# Substitutions in a nanobody against a PilZ domain-containing protein

This site on a PilZ domain-containing protein from Elstera cyanobacteriorum posed a problem of mixed chemistry. Its strands placed acidic and basic side chains around an exposed leucine, while the adjoining loop offered small polar residues and backbone groups. A nanobody had to accommodate both charges, a nonpolar patch and several hydrogen-bonding groups within one footprint.

Target sequence: MAFSQRATRRYAGTANTPYNRHDKRYRDPVLRLDIGGRLYDTEDWGLGGFRVAGFRAPFTVGDHIDGIILNDTGSPAGRFTVQLVSTGGADTPARFRFHQLSDAAFELLQGYVLRPQ

Starting nanobody: QVQLVESGGGLVQAGGSLRLSCAASGFISDDYRMAWYRQAPGKEREWVAAINIKTGTIRYADSVKGRFTISRDNAKNTVYLQMNSLKPEDTAVYYCNVIEKVAPGIWERYWGQGTQVTVSA

The predicted pose of the binder on its target:
């Protein structure tokens, strides 16, 4: 295993604060996500969650869904779980809140937040 | 549309080598990634190695670094996995995987049928 064996960090769990919507959001870099076996690019993301356009899957608002952040080769870079907050519409991205982030996923996202200008 | 054909699997003694091939066709863009995954009996499928065809970037799982090498031929339609210093724990069905960008923000994923690699002690 190339990624962390620890249980996920709780940066956006089910007991999350009502202030998750105040987290800074990033359009760049675009993250490539595997959510339920289907691939999506983020419209935006932050440490509290993300939005994706064109979400189509047999999930219901409130569902917890496993996902994987993919790197530039399409390989797994970090695992996560999210809660589907809204499915969106034709012109509105679906919105997800992180429930758990693996250590690898958190380090990846935090690296983008802290390092590049 | 994308079709993937793996080959090169077989039976080999520990310490030996094998070279897997994945021939791909039917791409609609030049923006795709090719990868090798493997699945041992009773285990989850795991990623092994990948190449971003557009950029040439290559990555390996820690368990195979230094022993396996991914490469492509000049025709850009075939990817190889050179597997050296094989161990019994490398025994698995090896699958070729492609993700292709077919439109802005839209990706498609394809899998091959797999090729068996068996490493005897």
């Amino acid at each position: 295993m190339a990624f962390s064996q620890r249980a996920t960090r709780r940066y956006a769990g089910t007991a999350n604060t009502p202030y998750n919507r105040h987290d800074k959001r990033y359009r760049d870099p675009v993250l490539r996500l595997d959510i339920g076996g289907r691939l999506y690019d983020t419209e935006d993301w932050g440490l509290g969650g993300f939005r994706v356009a064109g979400f189509r899957a047999p999930f219901t608002v409130g569902d917890h869904i496993d996902g994987i952040i993919l790197n530039d080769t399409g390989s797994p870079a970090g695992r996560f779980t999210v809660q589907l907050v809204s499915t969106g519409g034709a012109d509105t991205p679906a919105r997800f809140r992180f429930h758990q982030l693996s250590d690898a996923a958190f380090e990846l996202l935090q690296g983008y937040v802290l390092r590049p200008q | 549309q994308v079709q993937l054909v793996e080959s090169g699997g077989g039976l080999v003694q520990a310490g030996g080598s094998l070279r897997l091939s994945c021939a791909a066709s039917g791409f609609i863009s030049d923006d795709y990634r090719m990868a090798w995954y493997r699945q041992a009996p009773g285990k989850e499928r795991e990623w092994v190695a990948a190449i971003n065809i557009k950029t040439g970037t290559i990555r390996y799982a820690d368990s195979v670094k230094g022993r396996f090498t991914i490469s492509r031929d000049n025709a850009k339609n075939t990817v190889y996995l050179q597997m050296n210093s094989l161990k019994p724990e490398d025994t698995a069905v090896y699958y070729c995987n492609v993700i292709e960008k077919v439109a802005p923000g839209i990706w498609e994923r394809y899998w091959g049928q797999g090729t068996q690699v068996t490493v005897s002690a």

Every structure and change in binding described here was predicted computationally, and none was measured. Each step tested a substitution in the incumbent, the best design up to that point. Residues are numbered sequentially along each chain, without an antibody numbering scheme.

## Step 1: R33N

The predicted effect of R33N, in CDR1, was positive, and the variant became the incumbent. The binder's Arg33 had sat near the target's Arg32, pairing like charges. Asparagine hydrogen-bonded to that arginine instead, kept the contacts with target Asp72 and Thr73, and added a bond to the Gly74 backbone. Exchanging repulsion for a hydrogen bond probably helped.

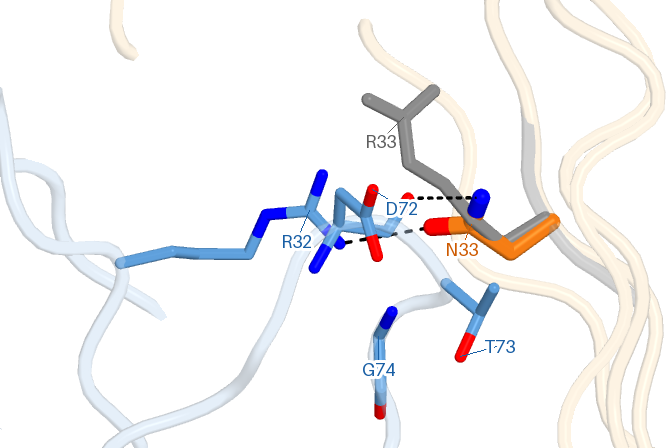
R33N is shown with the old side chain in gray, the new one in orange, and target Arg32, Asp72, Thr73 and Gly74 in blue. These views use one predicted model apiece and draw its polar contacts as dashes; the discussion ignores those that don't recur across predictions.

## Step 2: N33G

Computed binding went down sharply with N33G, so Asn33 stayed. Glycine lost asparagine's hydrogen bonds and only grazed target Thr73. The pose shifted, and binder Trp47 lost its bond to target Ser75, suggesting that asparagine helped seat the nanobody.

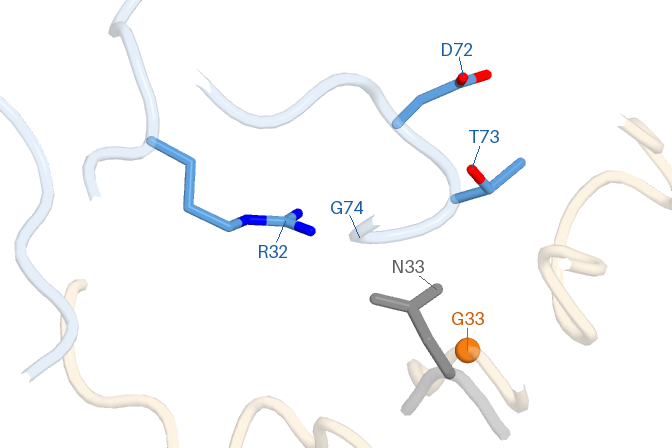
N33G is shown beside target Arg32, Asp72, Thr73 and Gly74.

## Step 3: R109Y

R109Y, in CDR3, underperformed badly in silico and was discarded. Tyrosine still lay against target Leu39, but replaced arginine's salt bridge to target Asp34 with a hydrogen bond, and the nanobody moved. A neutral ring appeared to be a poor partner for this carboxylate.

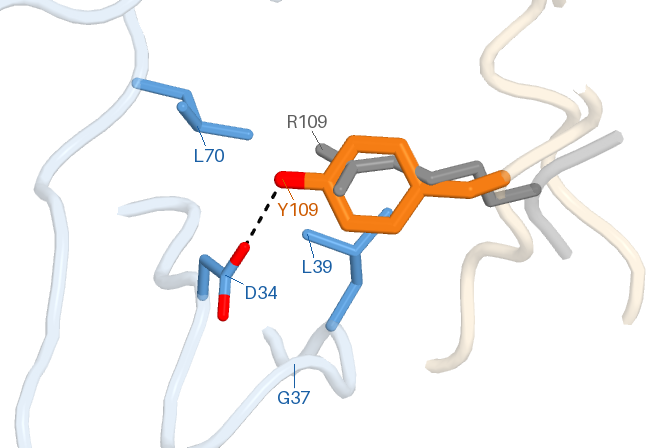
R109Y appears with target Asp34, Leu39 and Leu70.

## Step 4: I99M

I99M left computed binding essentially unchanged, and the incumbent stood. Ile99, in CDR3, rested against target Leu39 and Gly74. The longer methionine also reached target Arg32 and Leu70, showing that extra contacts need not improve a prediction.

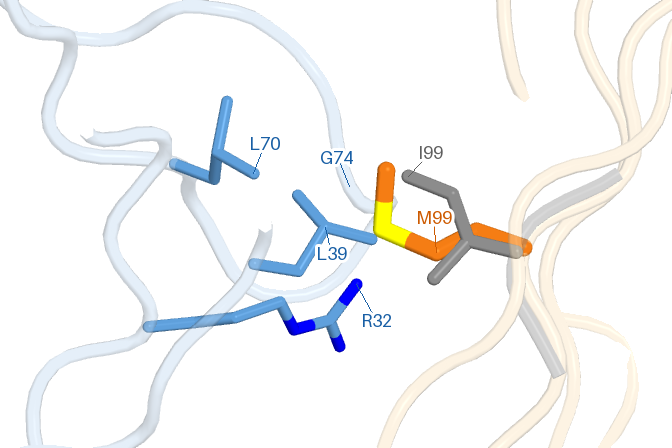
Target Arg32, Leu39, Leu70 and Gly74 are drawn around I99M.

## Step 5: R59S

The predicted effect of R59S, in CDR2, was neutral, and it was not adopted. Serine gave up a salt bridge with target Asp72 but hydrogen-bonded to target Thr73 and Ser75. Other contacts rearranged too, so gains may have offset losses.

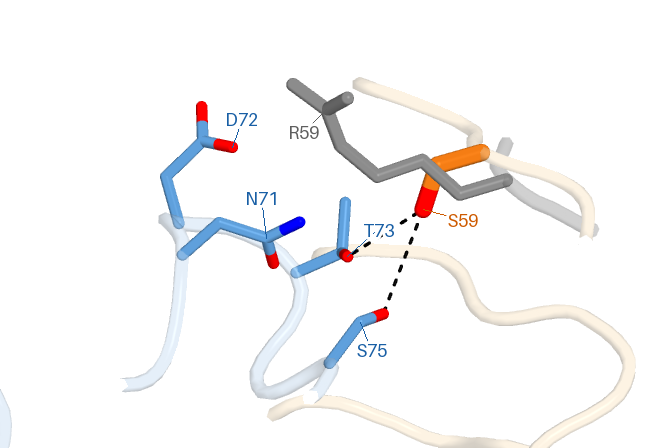
R59S is shown with target Asn71, Asp72, Thr73 and Ser75.

## Step 6: N52R

N52R performed about as well as the incumbent in silico and did not replace it. Arginine preserved this CDR2 position's bond to the target's Asp72 backbone and added packing against that residue, but approached target Arg32. The added contact and the repulsion may have cancelled.

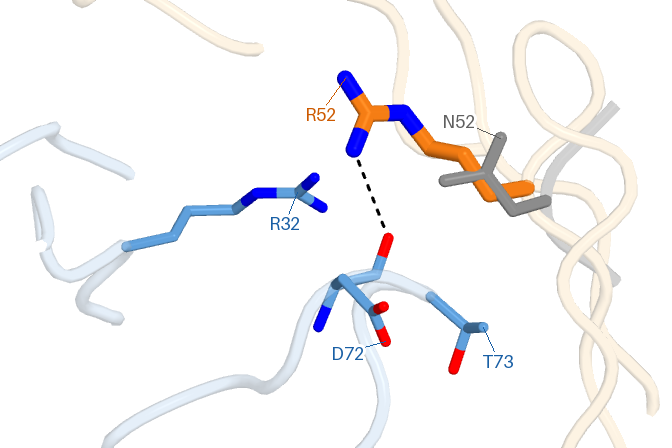
N52R appears beside target Arg32, Asp72 and Thr73.

## Step 7: G105N

With G105N, the nanobody was expected to be a stronger binder, and it became the incumbent. Glycine in CDR3 had scarcely reached target Asp41, whereas asparagine packed against it and formed a backbone-to-backbone hydrogen bond.

Nearby, binder Lys101 gained a salt bridge to the same aspartate, while binder Trp107 gained a backbone bond to target Leu39 and contact with Tyr40. Although binder Asn33 lost its bond to target Gly74, closer pairing of CDR3 with the target strand plausibly outweighed that loss.

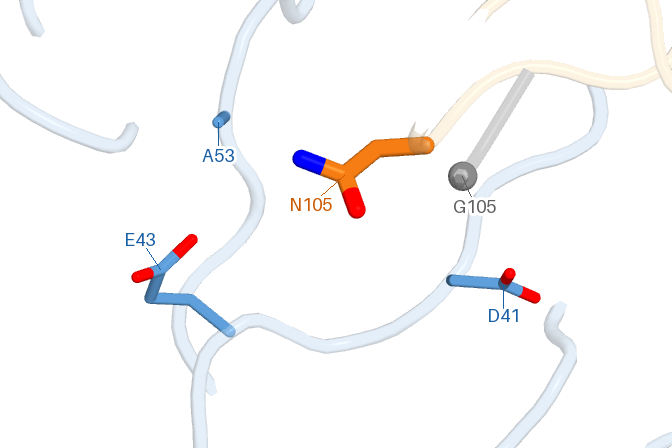
G105N is drawn with target Asp41, Glu43 and Ala53.

## Step 8: I99S

I99S had a strongly negative predicted effect and was dropped. Isoleucine had covered target Leu39 and Gly74, but serine only brushed the leucine. Hydrogen bonds from binder Asn33 to target Arg32 and from binder Trp107 to target Leu39 also disappeared. Since methionine had been tolerated, nonpolar bulk seemed to matter here.

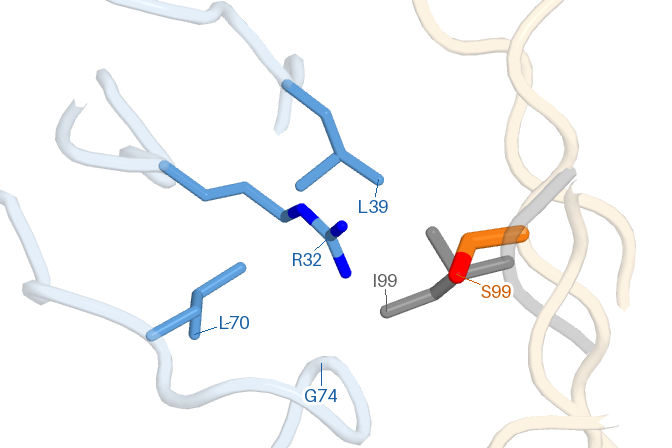
I99S is shown among target Arg32, Leu39, Leu70 and Gly74.

## Step 9: R109A

Computed binding fell steeply with R109A, leaving the incumbent in place. Alanine removed the side chain that had paired with target Asp34 and lain against Leu39. No reliable pose emerged, so the new contacts could not be read.

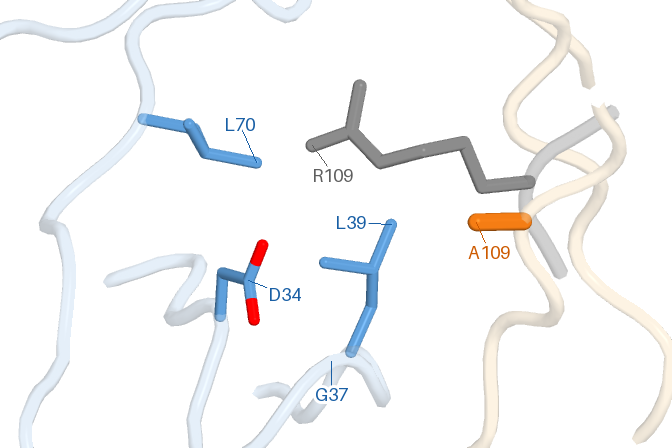
Target Asp34, Leu39 and Leu70 are shown with R109A.

## Step 10: W107E

W107E was expected to give a much weaker binder and was rejected. Tryptophan had spread across target Arg32, Leu39, Tyr40 and Asp41. The variant could not be placed with confidence, perhaps because glutamate sacrificed that broad surface and brought negative charge toward the aspartate.

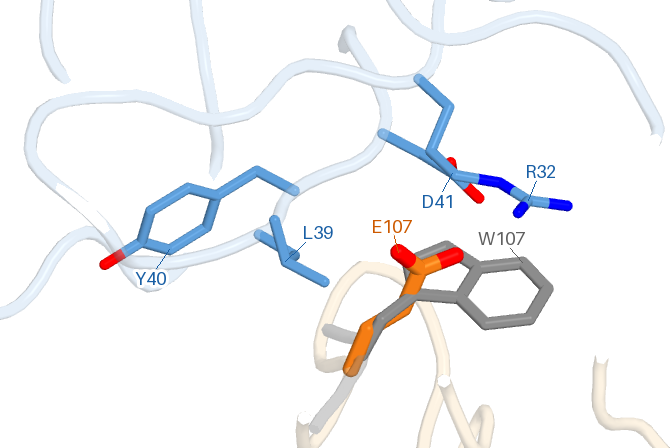
W107E is laid onto the earlier design's pose beside target Arg32, Leu39, Tyr40 and Asp41.

## Step 11: R109M

R109M greatly underperformed the incumbent in silico and was set aside. Methionine offered a long side chain but no charge for target Asp34, and the modelled complex was uncertain. Length alone apparently could not replace arginine.

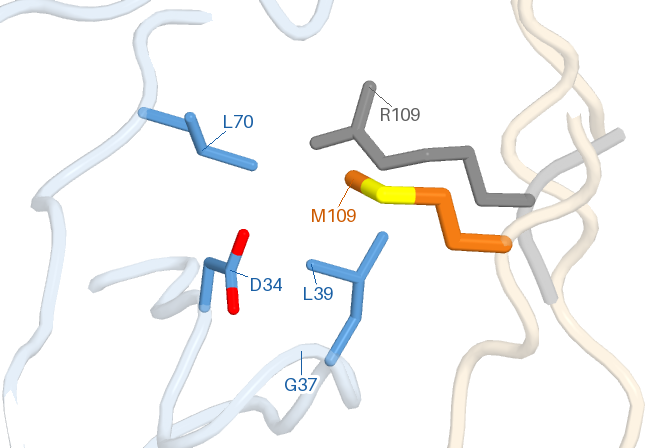
R109M appears near target Asp34, Leu39 and Leu70.

## Step 12: N33E

The predicted effect of N33E was strongly negative, so asparagine remained. Glutamate might have been expected to turn the hydrogen bond with target Arg32 into a salt bridge, yet no dependable pose was found. Its extra length, or its charge near target Asp72, may have interfered.

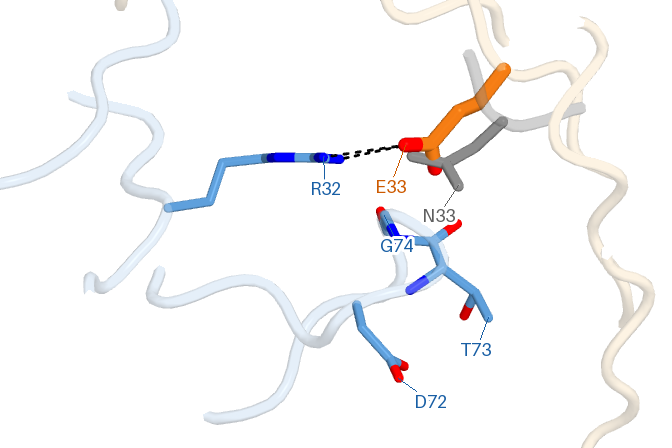
N33E is drawn with target Arg32, Asp72, Thr73 and Gly74.

## Step 13: N33L

N33L sent computed binding far down and was not kept. Leucine, roughly asparagine's size, still touched target Thr73 but could not hydrogen-bond to Arg32. Filling the space was apparently insufficient in these polar surroundings.

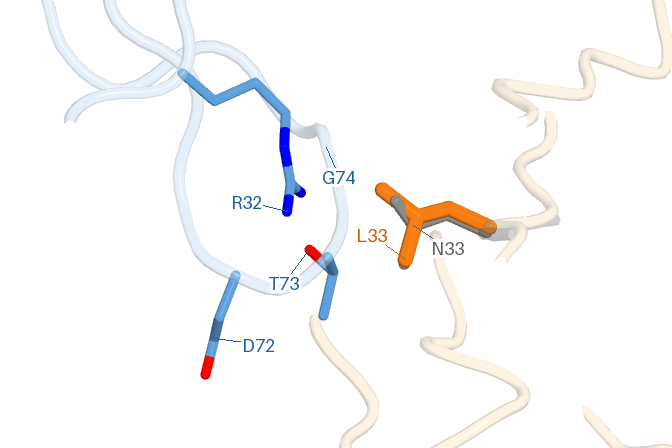
Target Arg32, Asp72, Thr73 and Gly74 are shown around N33L.

## Step 14: R109K

The R109K variant was expected to be a far weaker binder, and the incumbent held. Lysine retained both the salt bridge to target Asp34 and the packing against Leu39, so the contacts did not explain the loss. Arginine's flat guanidinium group may have offered a geometry that lysine's amine could not match.

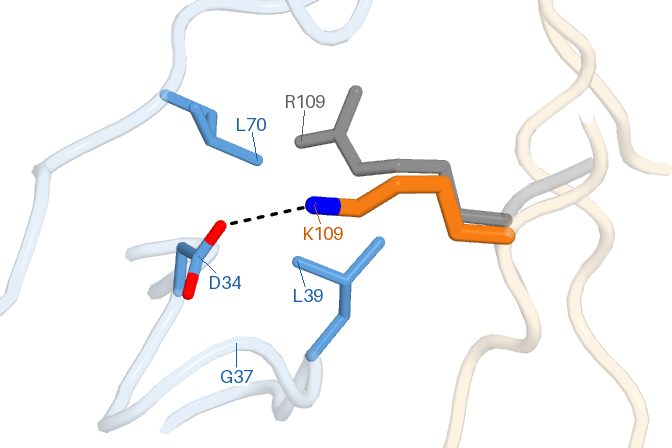
R109K is shown beside target Asp34, Leu39 and Leu70.

## Step 15: R109L

In silico, R109L underperformed by a wide margin and was discarded. Leucine might have suited target Leu39, but it could not supply the salt bridge to Asp34. As with alanine and methionine, the binding mode was left unresolved.

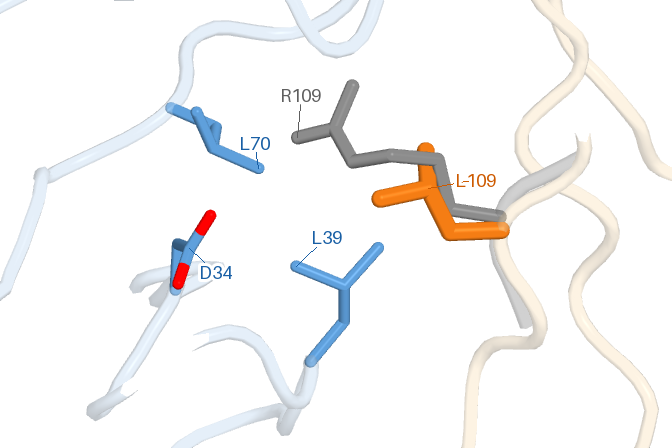
R109L is overlaid on the earlier design's pose with target Asp34, Leu39 and Leu70.

## Step 16: N33H

Computed binding dropped heavily with N33H, which was rejected. Histidine kept the hydrogen bond to target Arg32 and the contact with Thr73, and also packed against the arginine. These contacts gave no clear reason for the decline, though a rigid ring may have fitted less well than an amide.

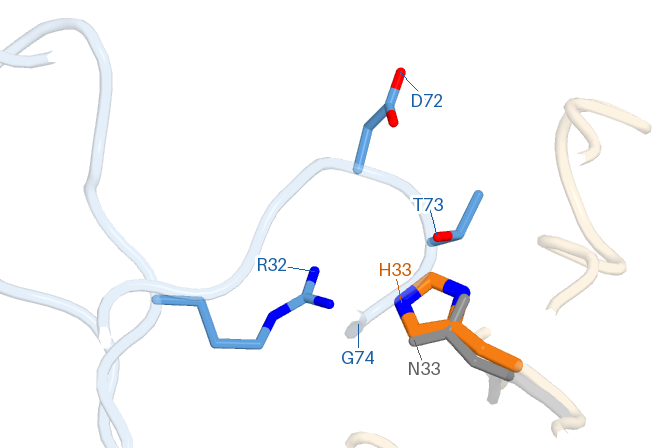
N33H appears with target Arg32, Asp72, Thr73 and Gly74.

## Step 17: N33R

N33R, which restored the starting residue, had a large negative predicted effect and was not retained. Arginine bonded to the target's Asp72 backbone, but the hydrogen bond to target Arg32 gave way to neighboring positive charges. This agreed with the first step, now with binder Asn105 present.

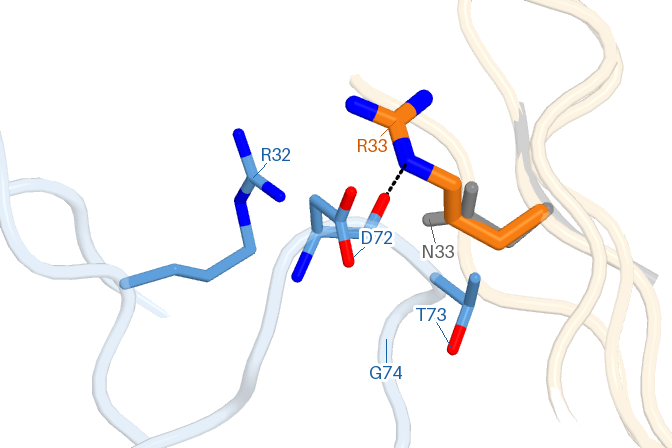
N33R is shown near target Arg32, Asp72, Thr73 and Gly74.

## The R33N/G105N design

The best design overall carried R33N/G105N. It was expected to be a much stronger binder than the starting nanobody, and its interface was predicted with confidence.

Final nanobody: QVQLVESGGGLVQAGGSLRLSCAASGFISDDYNMAWYRQAPGKEREWVAAINIKTGTIRYADSVKGRFTISRDNAKNTVYLQMNSLKPEDTAVYYCNVIEKVAPNIWERYWGQGTQVTVSA

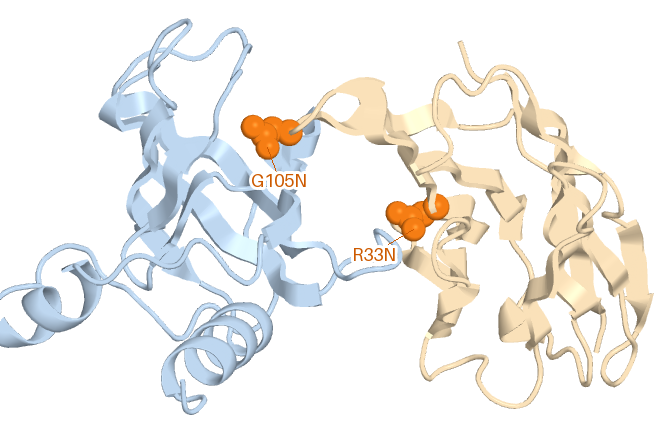
The final complex is shown with the target in pale blue, the binder in pale orange and the R33N/G105N side chains as orange spheres.

## What this target wanted from a binder

Along the target's strands, the predictions favored a closely fitted CDR3. Binder Arg109 paired with target Asp34, and every replacement tried, even lysine, fared much worse. Binder Trp107 supplied a broad aromatic surface, position 99 called for a sizeable nonpolar side chain against target Leu39, and binder Asn105 supported backbone pairing with target Asp41.

Between the target's Arg32 and its loop, the predictions favored the compact, neutral amide of binder Asn33. Binder positions 52 and 59 each tolerated the one alternative tested, while Trp47 and Thr57 contacted the loop but were never varied.

The computed results argued against charge, a ring, a nonpolar side chain or glycine at binder position 33, a small polar residue at 99, an acid at 107, and giving up arginine at 109.